The target is Holliday junction resolvase.

Target sequence: MPIKVSSAKSKGRRLQQAARDAILAAFPDLEEGDVRSCAMGSQGEDLQLSPAAARAFPFSVECKAKAKGFTVLYDALGQAAGQNDRTPLAVVKQDRRKPLVVIDLDDFLKLVRR

Starting antibody, with each chain numbered sequentially from its first residue: VH: EVQLVQSGGGLVKPGGSLRLSCAASGIFISEKDFSWVRQAPGKGLEWVSVINADGDDTYADSVKGRFTISRDNSKNTLYLQMNSLRAEDTAVYYCARLFYTFYGDGHIGYWGQGTLVTVSS VL: DIQMTQSPSSLSASVGDRVTITCRASQSINKYANWYQQKPGKAPKLLIYANDELRSGVPSRFSGSGSETEFTLTISSLHPDDFATYYCQQDDDDFRWTFGQGTKVEIK

Predicted complex (target, then binder):
């Protein structure tokens, strides 16, 4: 009997659920209905925020998970983590694009939950 | 405040059918992944089935083709339909709400109270 | 499928003892172990996830460690409340789960 192999859809769904649970944990005044998950399909948003959730966590969230393809980002964070005990943060850029900030999600949530 | 309340167990003869229910409160089952896990008397835990939020289902080889996991989002209730029951299906059945780490590994954060299914002549 | 083998299958220890339970995976698939405690007549409950992350409300005498194929649950100082059966578990990426066979901890 073949074993069902994990798909990109499954990996993305698991990350979306983990991110949603982490947001709800970081903002304990929010309830289950304040942060909703969209099913794969017609809606583009990964997480739908109520007005209360959007005031507390004013971000539009997209979750992407890949087995490979983000190595440069994790390498940069690893180098930052090796420098000292402060929160690792990487600044990355492609030519002709604005720089991006890369930080662990848990660390980001600690910064914004005040 | 999250609760998984199970029902639907009992005694059934071999070859019979039974449907287990797991009513959730404090969470939306349409947005979560759920599992059934069973435990034969005096034995360890055995995974039975998983349904993900997209509706994909997976089964242990021992139950594939006989058991069907499903949910009714309007009733916020998870089901396990068990057909062609055998004596070796005798167990306490638990429904379980799955959580995932940022590493992608799943674990069970909430368990139902358990429902006994006994398959006996 | 991954097989999880626990050792020992049972043990007896005194209150205050350090208890160690080992779980081995049949292959390394870059997965972490979870640990559950089950008392007679009750549903299991999560103690540790991701090898070493304590579930909220779990006493700090419980700890986990390990990597690749070998994982360990440690109770640093056994309490009467720790009399139970302990299970390790890994998640397969395909939603197929494997539990260890369990370790029964009995207090002398």
């Amino acid at each position: 009997m073949p074993i069902k192999v994990s798909s990109a859809k499954s990996k993305g769904r698991r990350l979306q659920q983990a991110a949603r649970d982490a947001i709800l944990a970081a903002f304990p005044d929010l309830e289950e209905g304040d942060v909703r998950s969209c099913a794969m399909g017609s809606q583009g948003e990964d997480l739908q925020l109520s007005p209360a959730a959007a005031r507390a966590f004013p971000f539009s969230v997209e979750c992407k998970a890949k087995a490979k393809g983000f190595t440069v980002l994790y390498d940069a964070l690893g180098q930052a983590a090796g420098q000292n005990d402060r929160t690792p943060l990487a600044v990355v850029k492609q030519d002709r694009r604005k720089p991006l900030v890369v930080i662990d999600l848990d660390d980001f949530l600690k910064l914004v939950r005040r | 405040e999250v609760q998984l309340v199970q029902s639907g167990g009992g005694l059934v003869k071999p070859g019979g059918s039974l449907r287990l229910s797991c009513a959730a409160s404090g969470i939306f089952i349409s947005e979560k992944d759920f599992s059934w896990v069973r435990q034969a008397p005096g034995k360890g835990l055995e995974w039975v089935s998983v349904i993900n939020a997209d509706g994909d289902d997976t089964y242990a080889d021992s139950v594939k083709g006989r058991f069907t996991i499903s949910r009714d989002n309007s009733k916020n209730t998870l089901y396990l339909q068990m057909n062609s029951l055998r004596a070796e299906d005798t167990a306490v059945y638990y429904c379980a709400r799955l959580f995932y780490t940022f590493y992608g590994d799943g674990h069970i954060g909430y368990w139902g109270q358990g429902t006994l299914v006994t398959v006996s002549s | 499928d991954i097989q999880m083998t626990q050792s020992p299958s049972s043990l007896s220890a005194s209150v205050g003892d350090r208890v160690t339970i080992t779980c081995r995976a049949s292959q390394s698939i870059n997965k972490y172990a979870n640990w559950y405690q089950q008392k007679p007549g009750k549903a299991p409950k999560l103690l540790i996830y991701a090898n070493d992350e304590l579930r909220s409300g779990v006493p700090s005498r419980f700890s986990g460690s390990g990597s690749e194929t070998e994982f360990t649950l440690t109770i640093s100082s056994l309490h009467p409340d720790d009399f139970a059966t302990y299970y390790c578990q890994q998640d397969d990426d395909d939603f197929r789960w494997t539990f260890g066979q369990g370790t029964k901890v009995e207090i002398k």

Nothing here was tested at the bench: the structures, and every effect on binding, are a model's predictions.

I'm planning to introduce F28Q + E31H + D54E + Y100Q in VH. What happens to binding? Binding is predicted to drop sharply, so the starting design remains the running best. There, VH Phe28 lies against the target's Glu32, Gly33 and Arg36, Glu31 forms salt bridges with the target's Arg20 and Arg36, Asp54 pairs with Arg13, and Tyr100 covers Arg14 and Gln17. The model finds no dependable placement for the variant, so its new contacts can't be read. One likely factor is His31, which carries little or no charge to offer two arginines, but four mutations together leave the blame unassigned.

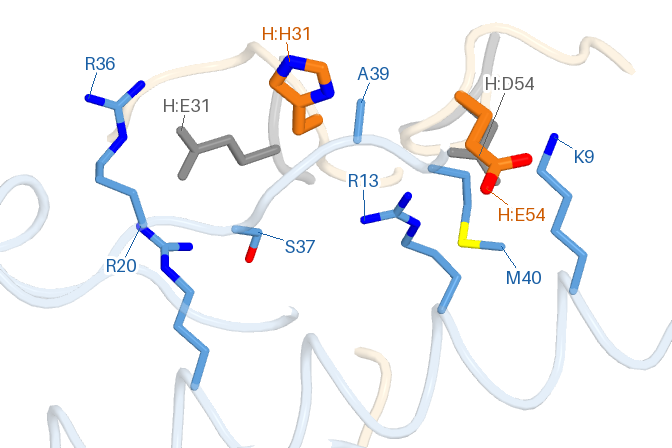
Close-up of VH E31H and D54E, laid onto the earlier design's pose, with target residues Lys9, Arg13, Arg20, Arg36, Ser37, Ala39 and Met40; the old side chains are gray, the new ones orange and the target blue. Each close-up shows one of several predicted models, with close polar atoms joined by dashes; the discussion ignores those that don't recur across predictions.

In what direction, if any, would T58S + Y100D in VH plus D93K + D94N in VL move binding to the target? Steeply downward, by the model's estimate, and the running best is unchanged. VH Thr58 has no lasting contact to lose. VH Tyr100 rests on the target's Arg14 and Gln17, VL Asp93 pairs with Lys11, and VL Asp94 reaches the backbone of Val5 and Ser6. Again the variant has no trustworthy pose. Lys93 would bring a positive charge towards the target's Lys11, which may contribute, though the trial can't single it out.

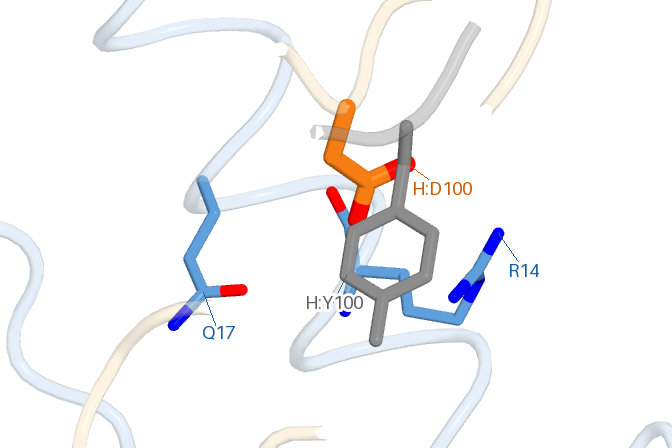
Close-up of VH Y100D with target residues Arg14 and Gln17.

Would you expect F95Y in VL to help this binder engage the target? No, predicted engagement seems unaffected, and the mutation is not carried forward. VL Phe95, in CDR-L3, sits against the target's Arg14. Tyr95 touches Arg14 and Ser10 only lightly. Both side chains are aromatic and similar in size, which probably explains why so little changes.

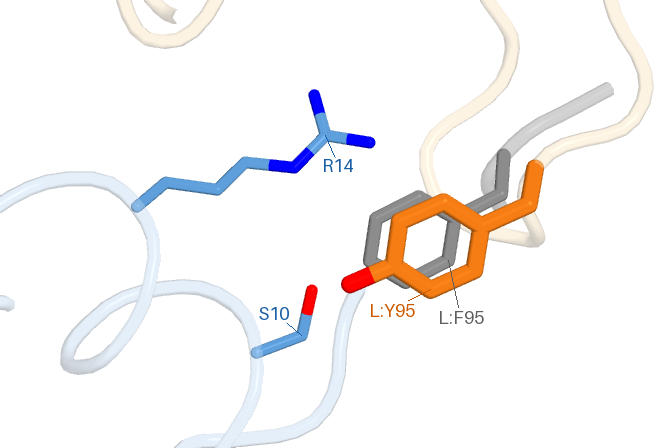
Close-up of VL F95Y with target residues Ser10 and Arg14.

I hope you don't mind my asking, but does K32Y in VH plus F95Y in VL reduce how well the binder holds onto the target? No, the hold is predicted to become firmer, and both mutations enter the running best. VH Lys32, in CDR-H1, pairs with the target's Glu32 but also sits near Arg20, a like charge. Tyr32 hydrogen-bonds to both residues and packs against Glu32. Relief from that repulsion is a plausible reason. Since F95Y alone made no real difference, K32Y looks like the main contributor, although it was not tried alone and the whole pose shifts.

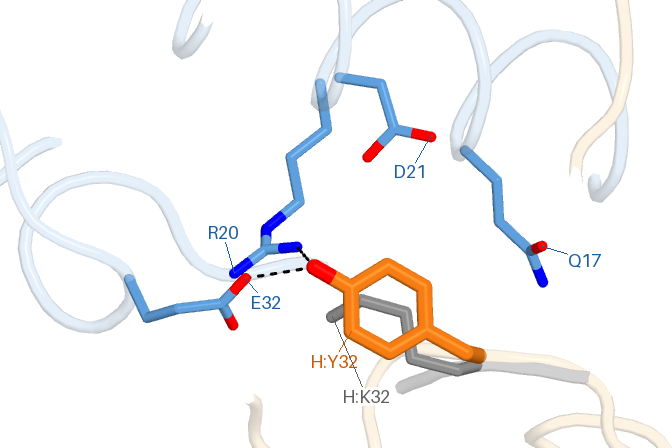
Close-up of VH K32Y with target residues Gln17, Arg20, Asp21 and Glu32.

I'm planning to introduce I27L + Y32D + D54L + Y100D in VH. What happens to binding? It is predicted to fall a long way, and the running best stands. The mutations replace Ile27, which packs on the target's Glu32; Tyr32, which bonds to Arg20 and Glu32; Asp54, the salt-bridge partner of Arg13; and Tyr100, which covers Arg14 and Gln17. No reliable complex emerges to show what takes their place. Leu54 cannot form a salt bridge with Arg13, which may be part of the loss.

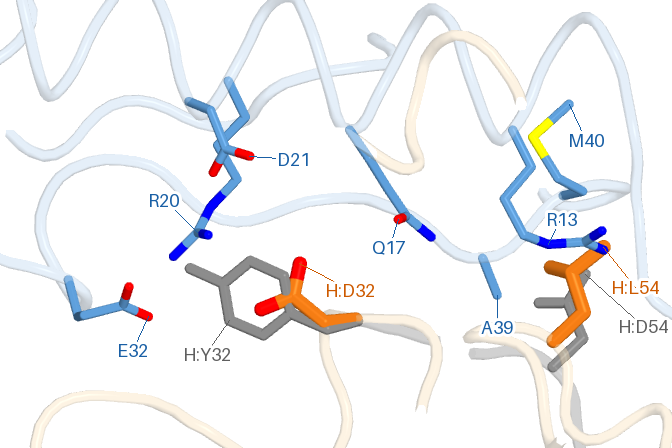
Close-up of VH D54L and Y32D, laid onto the earlier design's pose, with target residues Arg13, Gln17, Arg20, Asp21, Glu32, Ala39 and Met40.

In what direction, if any, would G104L in VH move binding to the target? No clear direction: the prediction stays put, and Gly104 is kept. This CDR-H3 position hydrogen-bonds to the target's Arg14 through its backbone, and still does as leucine. The new side chain also packs on Lys11, Arg14 and Leu15. Elsewhere the pose shifts and VH Phe28 loses its contacts with Glu32, which may offset the gain.

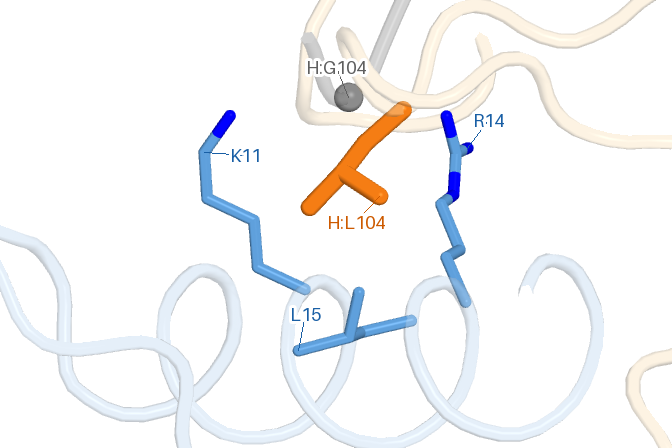
Close-up of VH G104L with target residues Lys11, Arg14 and Leu15.

Would you expect E31S + N52Q in VH to help this binder engage the target? No, the model expects it to hinder engagement, so neither mutation is kept. Glu31 holds the target's Arg20 and Arg36 with salt bridges and also bonds to Ser37; Ser31 retains just a backbone hydrogen bond to Arg20. At position 52, glutamine still packs on Arg13 and adds a hydrogen bond to it. The likelier culprit is therefore the lost negative charge at 31, though the two changes were not separated.

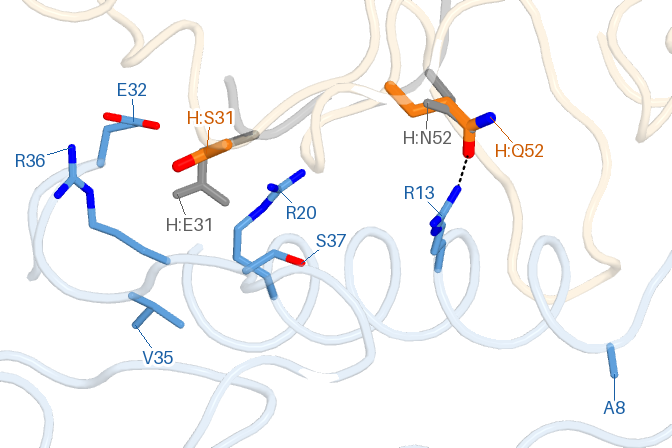
Close-up of VH E31S and N52Q with target residues Ala8, Arg13, Arg20, Glu32, Val35, Arg36 and Ser37.

I hope you don't mind my asking, but does D33Q + D54P + Y100K in VH plus D94A in VL reduce how well the binder holds onto the target? Yes, the predicted hold is greatly reduced, and the running best remains. VH Asp33 hydrogen-bonds to the target's Gln17, Asp54 pairs with Arg13, and Tyr100 covers Arg14 and Gln17; VL Asp94 only grazes Val5. The variant's pose is too uncertain to interpret. Lys100 would put a positive charge beside Arg14, a possible but unisolated cause.

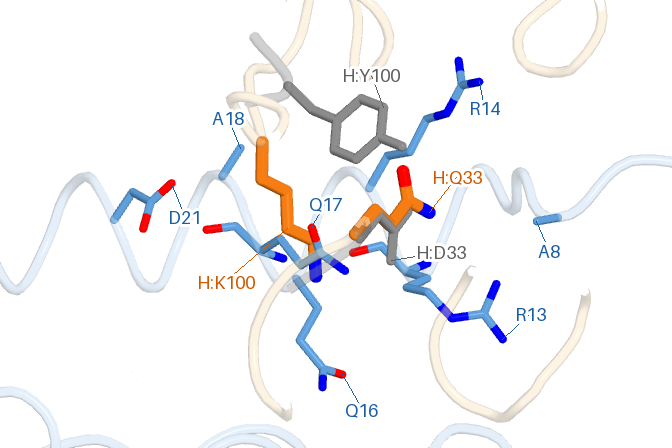
Close-up of VH Y100K and D33Q, laid onto the earlier design's pose, with target residues Ala8, Arg13, Arg14, Gln16, Gln17, Ala18 and Asp21.

I'm planning to introduce Y32E + D33H + D54W in VH plus D94F in VL. What happens to binding? A large decrease is predicted, and nothing is carried forward. Three VH contacts are at stake: Tyr32 with the target's Arg20 and Glu32, Asp33 with Gln17, and Asp54 with Arg13. VL Asp94 has little to lose. Once more the model offers no dependable pose. A glutamate at VH 32 could repel the target's own Glu32, but the other changes may matter as much.

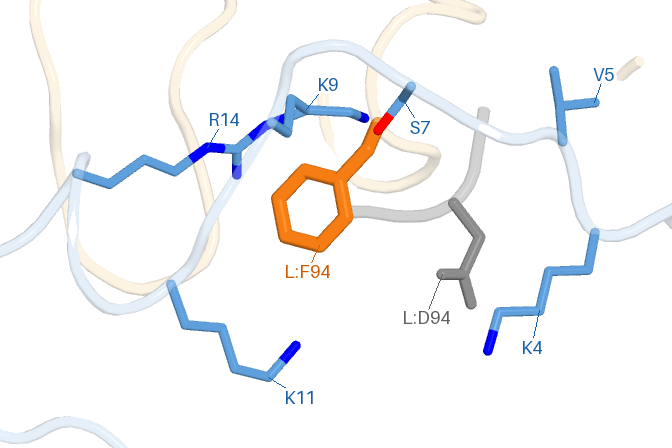
Close-up of VL D94F, laid onto the earlier design's pose, with target residues Lys4, Val5, Ser7, Lys9, Lys11 and Arg14.

In what direction, if any, would E31D + A53Q + G104L in VH plus D91E in VL move binding to the target? Upward, the model predicts, and all four mutations join the running best. VH Asp31 keeps a salt bridge with the target's Arg36, though not with Arg20. Gln53 replaces an alanine that made only slight contact; it packs on Arg13 and bonds to Gln17 and the backbone of Ser37. Leu104 packs on Lys11, Arg14 and Leu15, and VL Glu91 preserves the salt bridge to Arg14. G104L was neutral alone, so the gain may come from the other three or from the combination. Gln53's new polar contacts are one candidate.

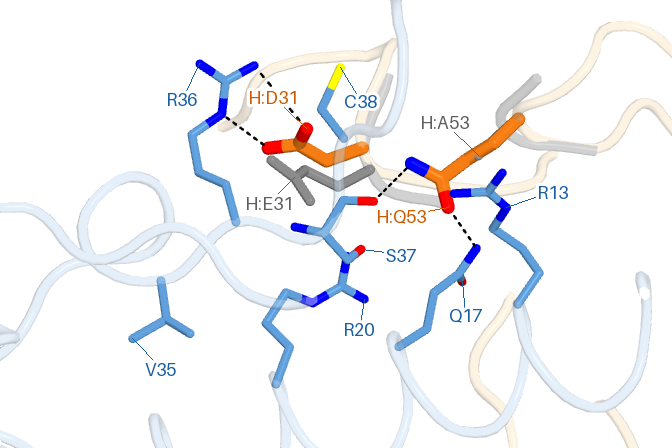
Close-up of VH E31D and A53Q with target residues Arg13, Gln17, Arg20, Val35, Arg36, Ser37 and Cys38.

Would you expect D31Y + F99Y in VH to help this binder engage the target? No, it is predicted to hinder engagement badly, and the running best is untouched. Tyr31 still packs on the target's Arg36 and hydrogen-bonds to it, but the salt bridge is gone. Tyr99 touches Asp21 more lightly than Phe99 did. VH Asp54 also loses a salt bridge with Lys9. The missing charge at 31 is a reasonable suspect, not an isolated one.

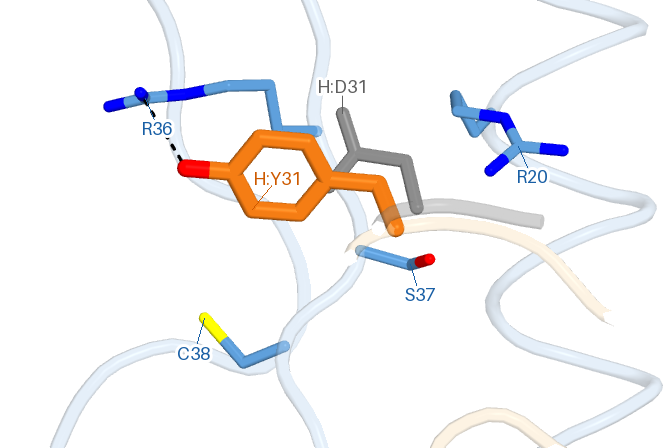
Close-up of VH D31Y with target residues Arg20, Arg36, Ser37 and Cys38.

I hope you don't mind my asking, but does G106S in VH reduce how well the binder holds onto the target? No, the predicted hold is essentially unaffected, and Gly106 stays. Glycine and serine alike make only slight contact with the target's Arg14. VL Asp94 loses a salt bridge with Lys4, apparently at little cost.

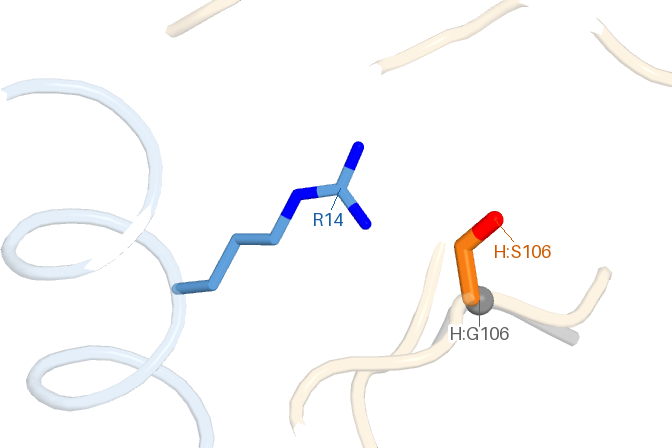
Close-up of VH G106S with target residue Arg14.

I'm planning to introduce G26N + T101E in VH. What happens to binding? Binding is predicted to fall severely, and both mutations are dropped. The contacts don't explain it: position 26 grazes the target's Glu32 and position 101 grazes Ala18, before and after alike. The Asp94–Lys4 salt bridge disappears here too, but its loss accompanied no real change with G106S.

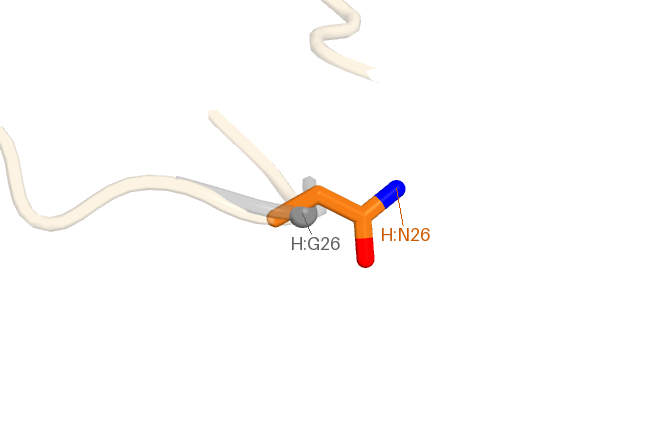
Close-up of VH G26N; no target residue is close enough to be drawn.

In what direction, if any, would F102L in VH move binding to the target? Upward, according to the model, and this single mutation joins the running best. Phe102, in CDR-H3, packs on the target's Ala18, Ala22 and Leu105; Leu102 keeps only Ala18. Fewer contacts alongside a better prediction is a puzzle that the contacts don't resolve.

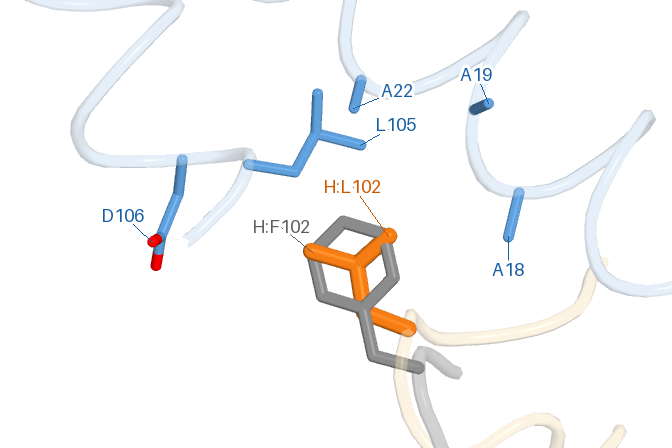
Close-up of VH F102L with target residues Ala18, Ala19, Ala22, Leu105 and Asp106.

Would you expect F28L + D54S + L104F in VH plus D93E in VL to help this binder engage the target? No, a severe loss of engagement is predicted, and the running best holds. VH Leu28 touches the target's Arg36 less than Phe28 did. Asp54 has salt bridges to Lys9 and Arg13, whereas Ser54 manages one hydrogen bond to Arg13. Phe104 gives up Lys11 but keeps Arg14 and Leu15. VL position 93 has no lasting contact either way. Losing the charge at 54 probably hurts, but its share is unknown.

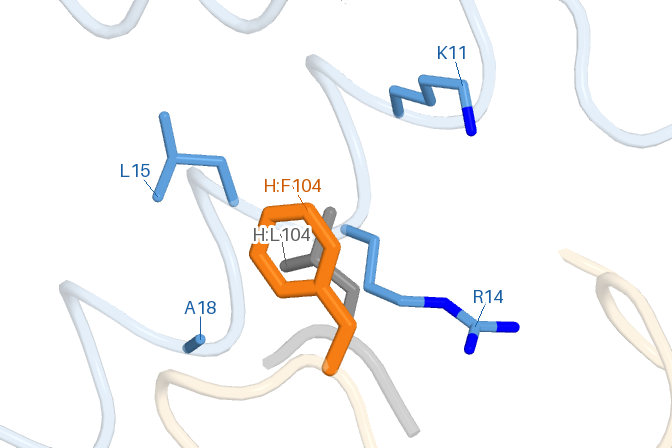
Close-up of VH L104F with target residues Lys11, Arg14, Leu15 and Ala18.

I hope you don't mind my asking, but does N52D in VH reduce how well the binder holds onto the target? No, the hold is predicted to be about the same, and Asn52 is retained. In this pose neither residue makes a lasting contact with the target, which fits the flat result.

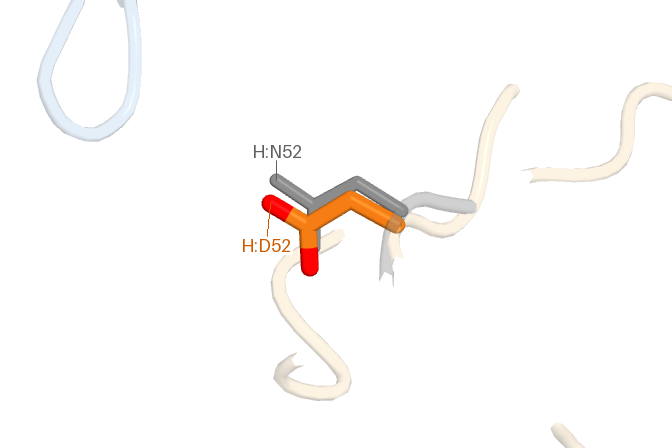
Close-up of VH N52D; no target residue is close enough to be drawn.

I'm planning to introduce R55Q in VL. What happens to binding? Binding is predicted to stay put, and Arg55 remains. This CDR-L2 position has no steady target contact with either side chain, so there is little for the swap to disturb.

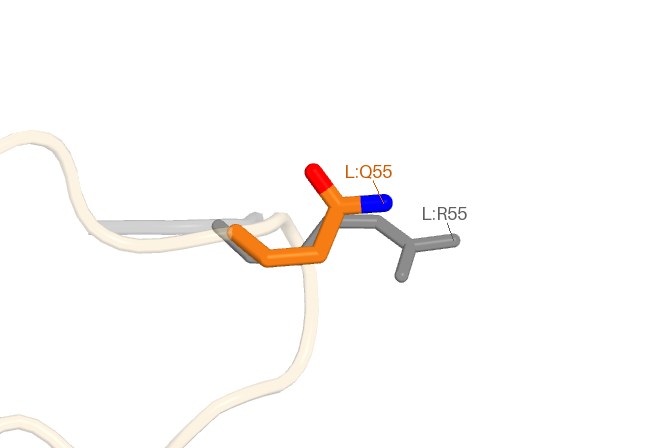
Close-up of VL R55Q; no target residue is close enough to be drawn.

The overall best is therefore the design that gained F102L. It carries E31D + K32Y + A53Q + F102L + G104L in VH and D91E + F95Y in VL, and is predicted to bind far better than the start, with moderate confidence in its interface.

Final design: VH: EVQLVQSGGGLVKPGGSLRLSCAASGIFISDYDFSWVRQAPGKGLEWVSVINQDGDDTYADSVKGRFTISRDNSKNTLYLQMNSLRAEDTAVYYCARLFYTLYLDGHIGYWGQGTLVTVSS VL: DIQMTQSPSSLSASVGDRVTITCRASQSINKYANWYQQKPGKAPKLLIYANDELRSGVPSRFSGSGSETEFTLTISSLHPDDFATYYCQQEDDDYRWTFGQGTKVEIK

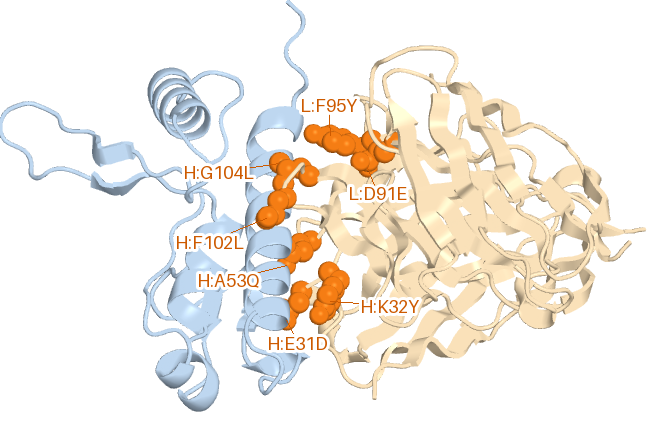
The whole final complex, with the target in pale blue, the binder in pale orange and the side chains that differ from the start as orange spheres.

What does this target want from a binder? The predictions favor acidic side chains facing its basic patches. At VH 31, aspartate or glutamate suits Arg36 and Arg20; histidine, serine and tyrosine all appeared in losing combinations. At VH 54, aspartate meets Lys9 and Arg13, and every replacement tried, even glutamate, came in a group that fared far worse. An acid at VL 91 serves Arg14.

Tyrosine looks best at VH 32, between Arg20 and Glu32, where acids appeared only in failing groups. Tyr100 is worth keeping on Arg14 and Gln17, as are Phe28 near Arg36 and Asp33 beside Gln17, though none of these was tested alone. Gln53 adds polar contacts with Gln17 and Ser37. At VH 102, leucine is favored over phenylalanine, the clearest single result, if an unexplained one. Leu104 is neutral alone but sits well in the final design, and VL 95 accepts either phenylalanine or tyrosine.

Avoid stripping negative charge from VH 31 and 54, and be wary of G26N + T101E, whose heavy predicted cost the contacts don't explain. Single changes at VH 52, VH 106 and VL 55 offer little to gain or lose.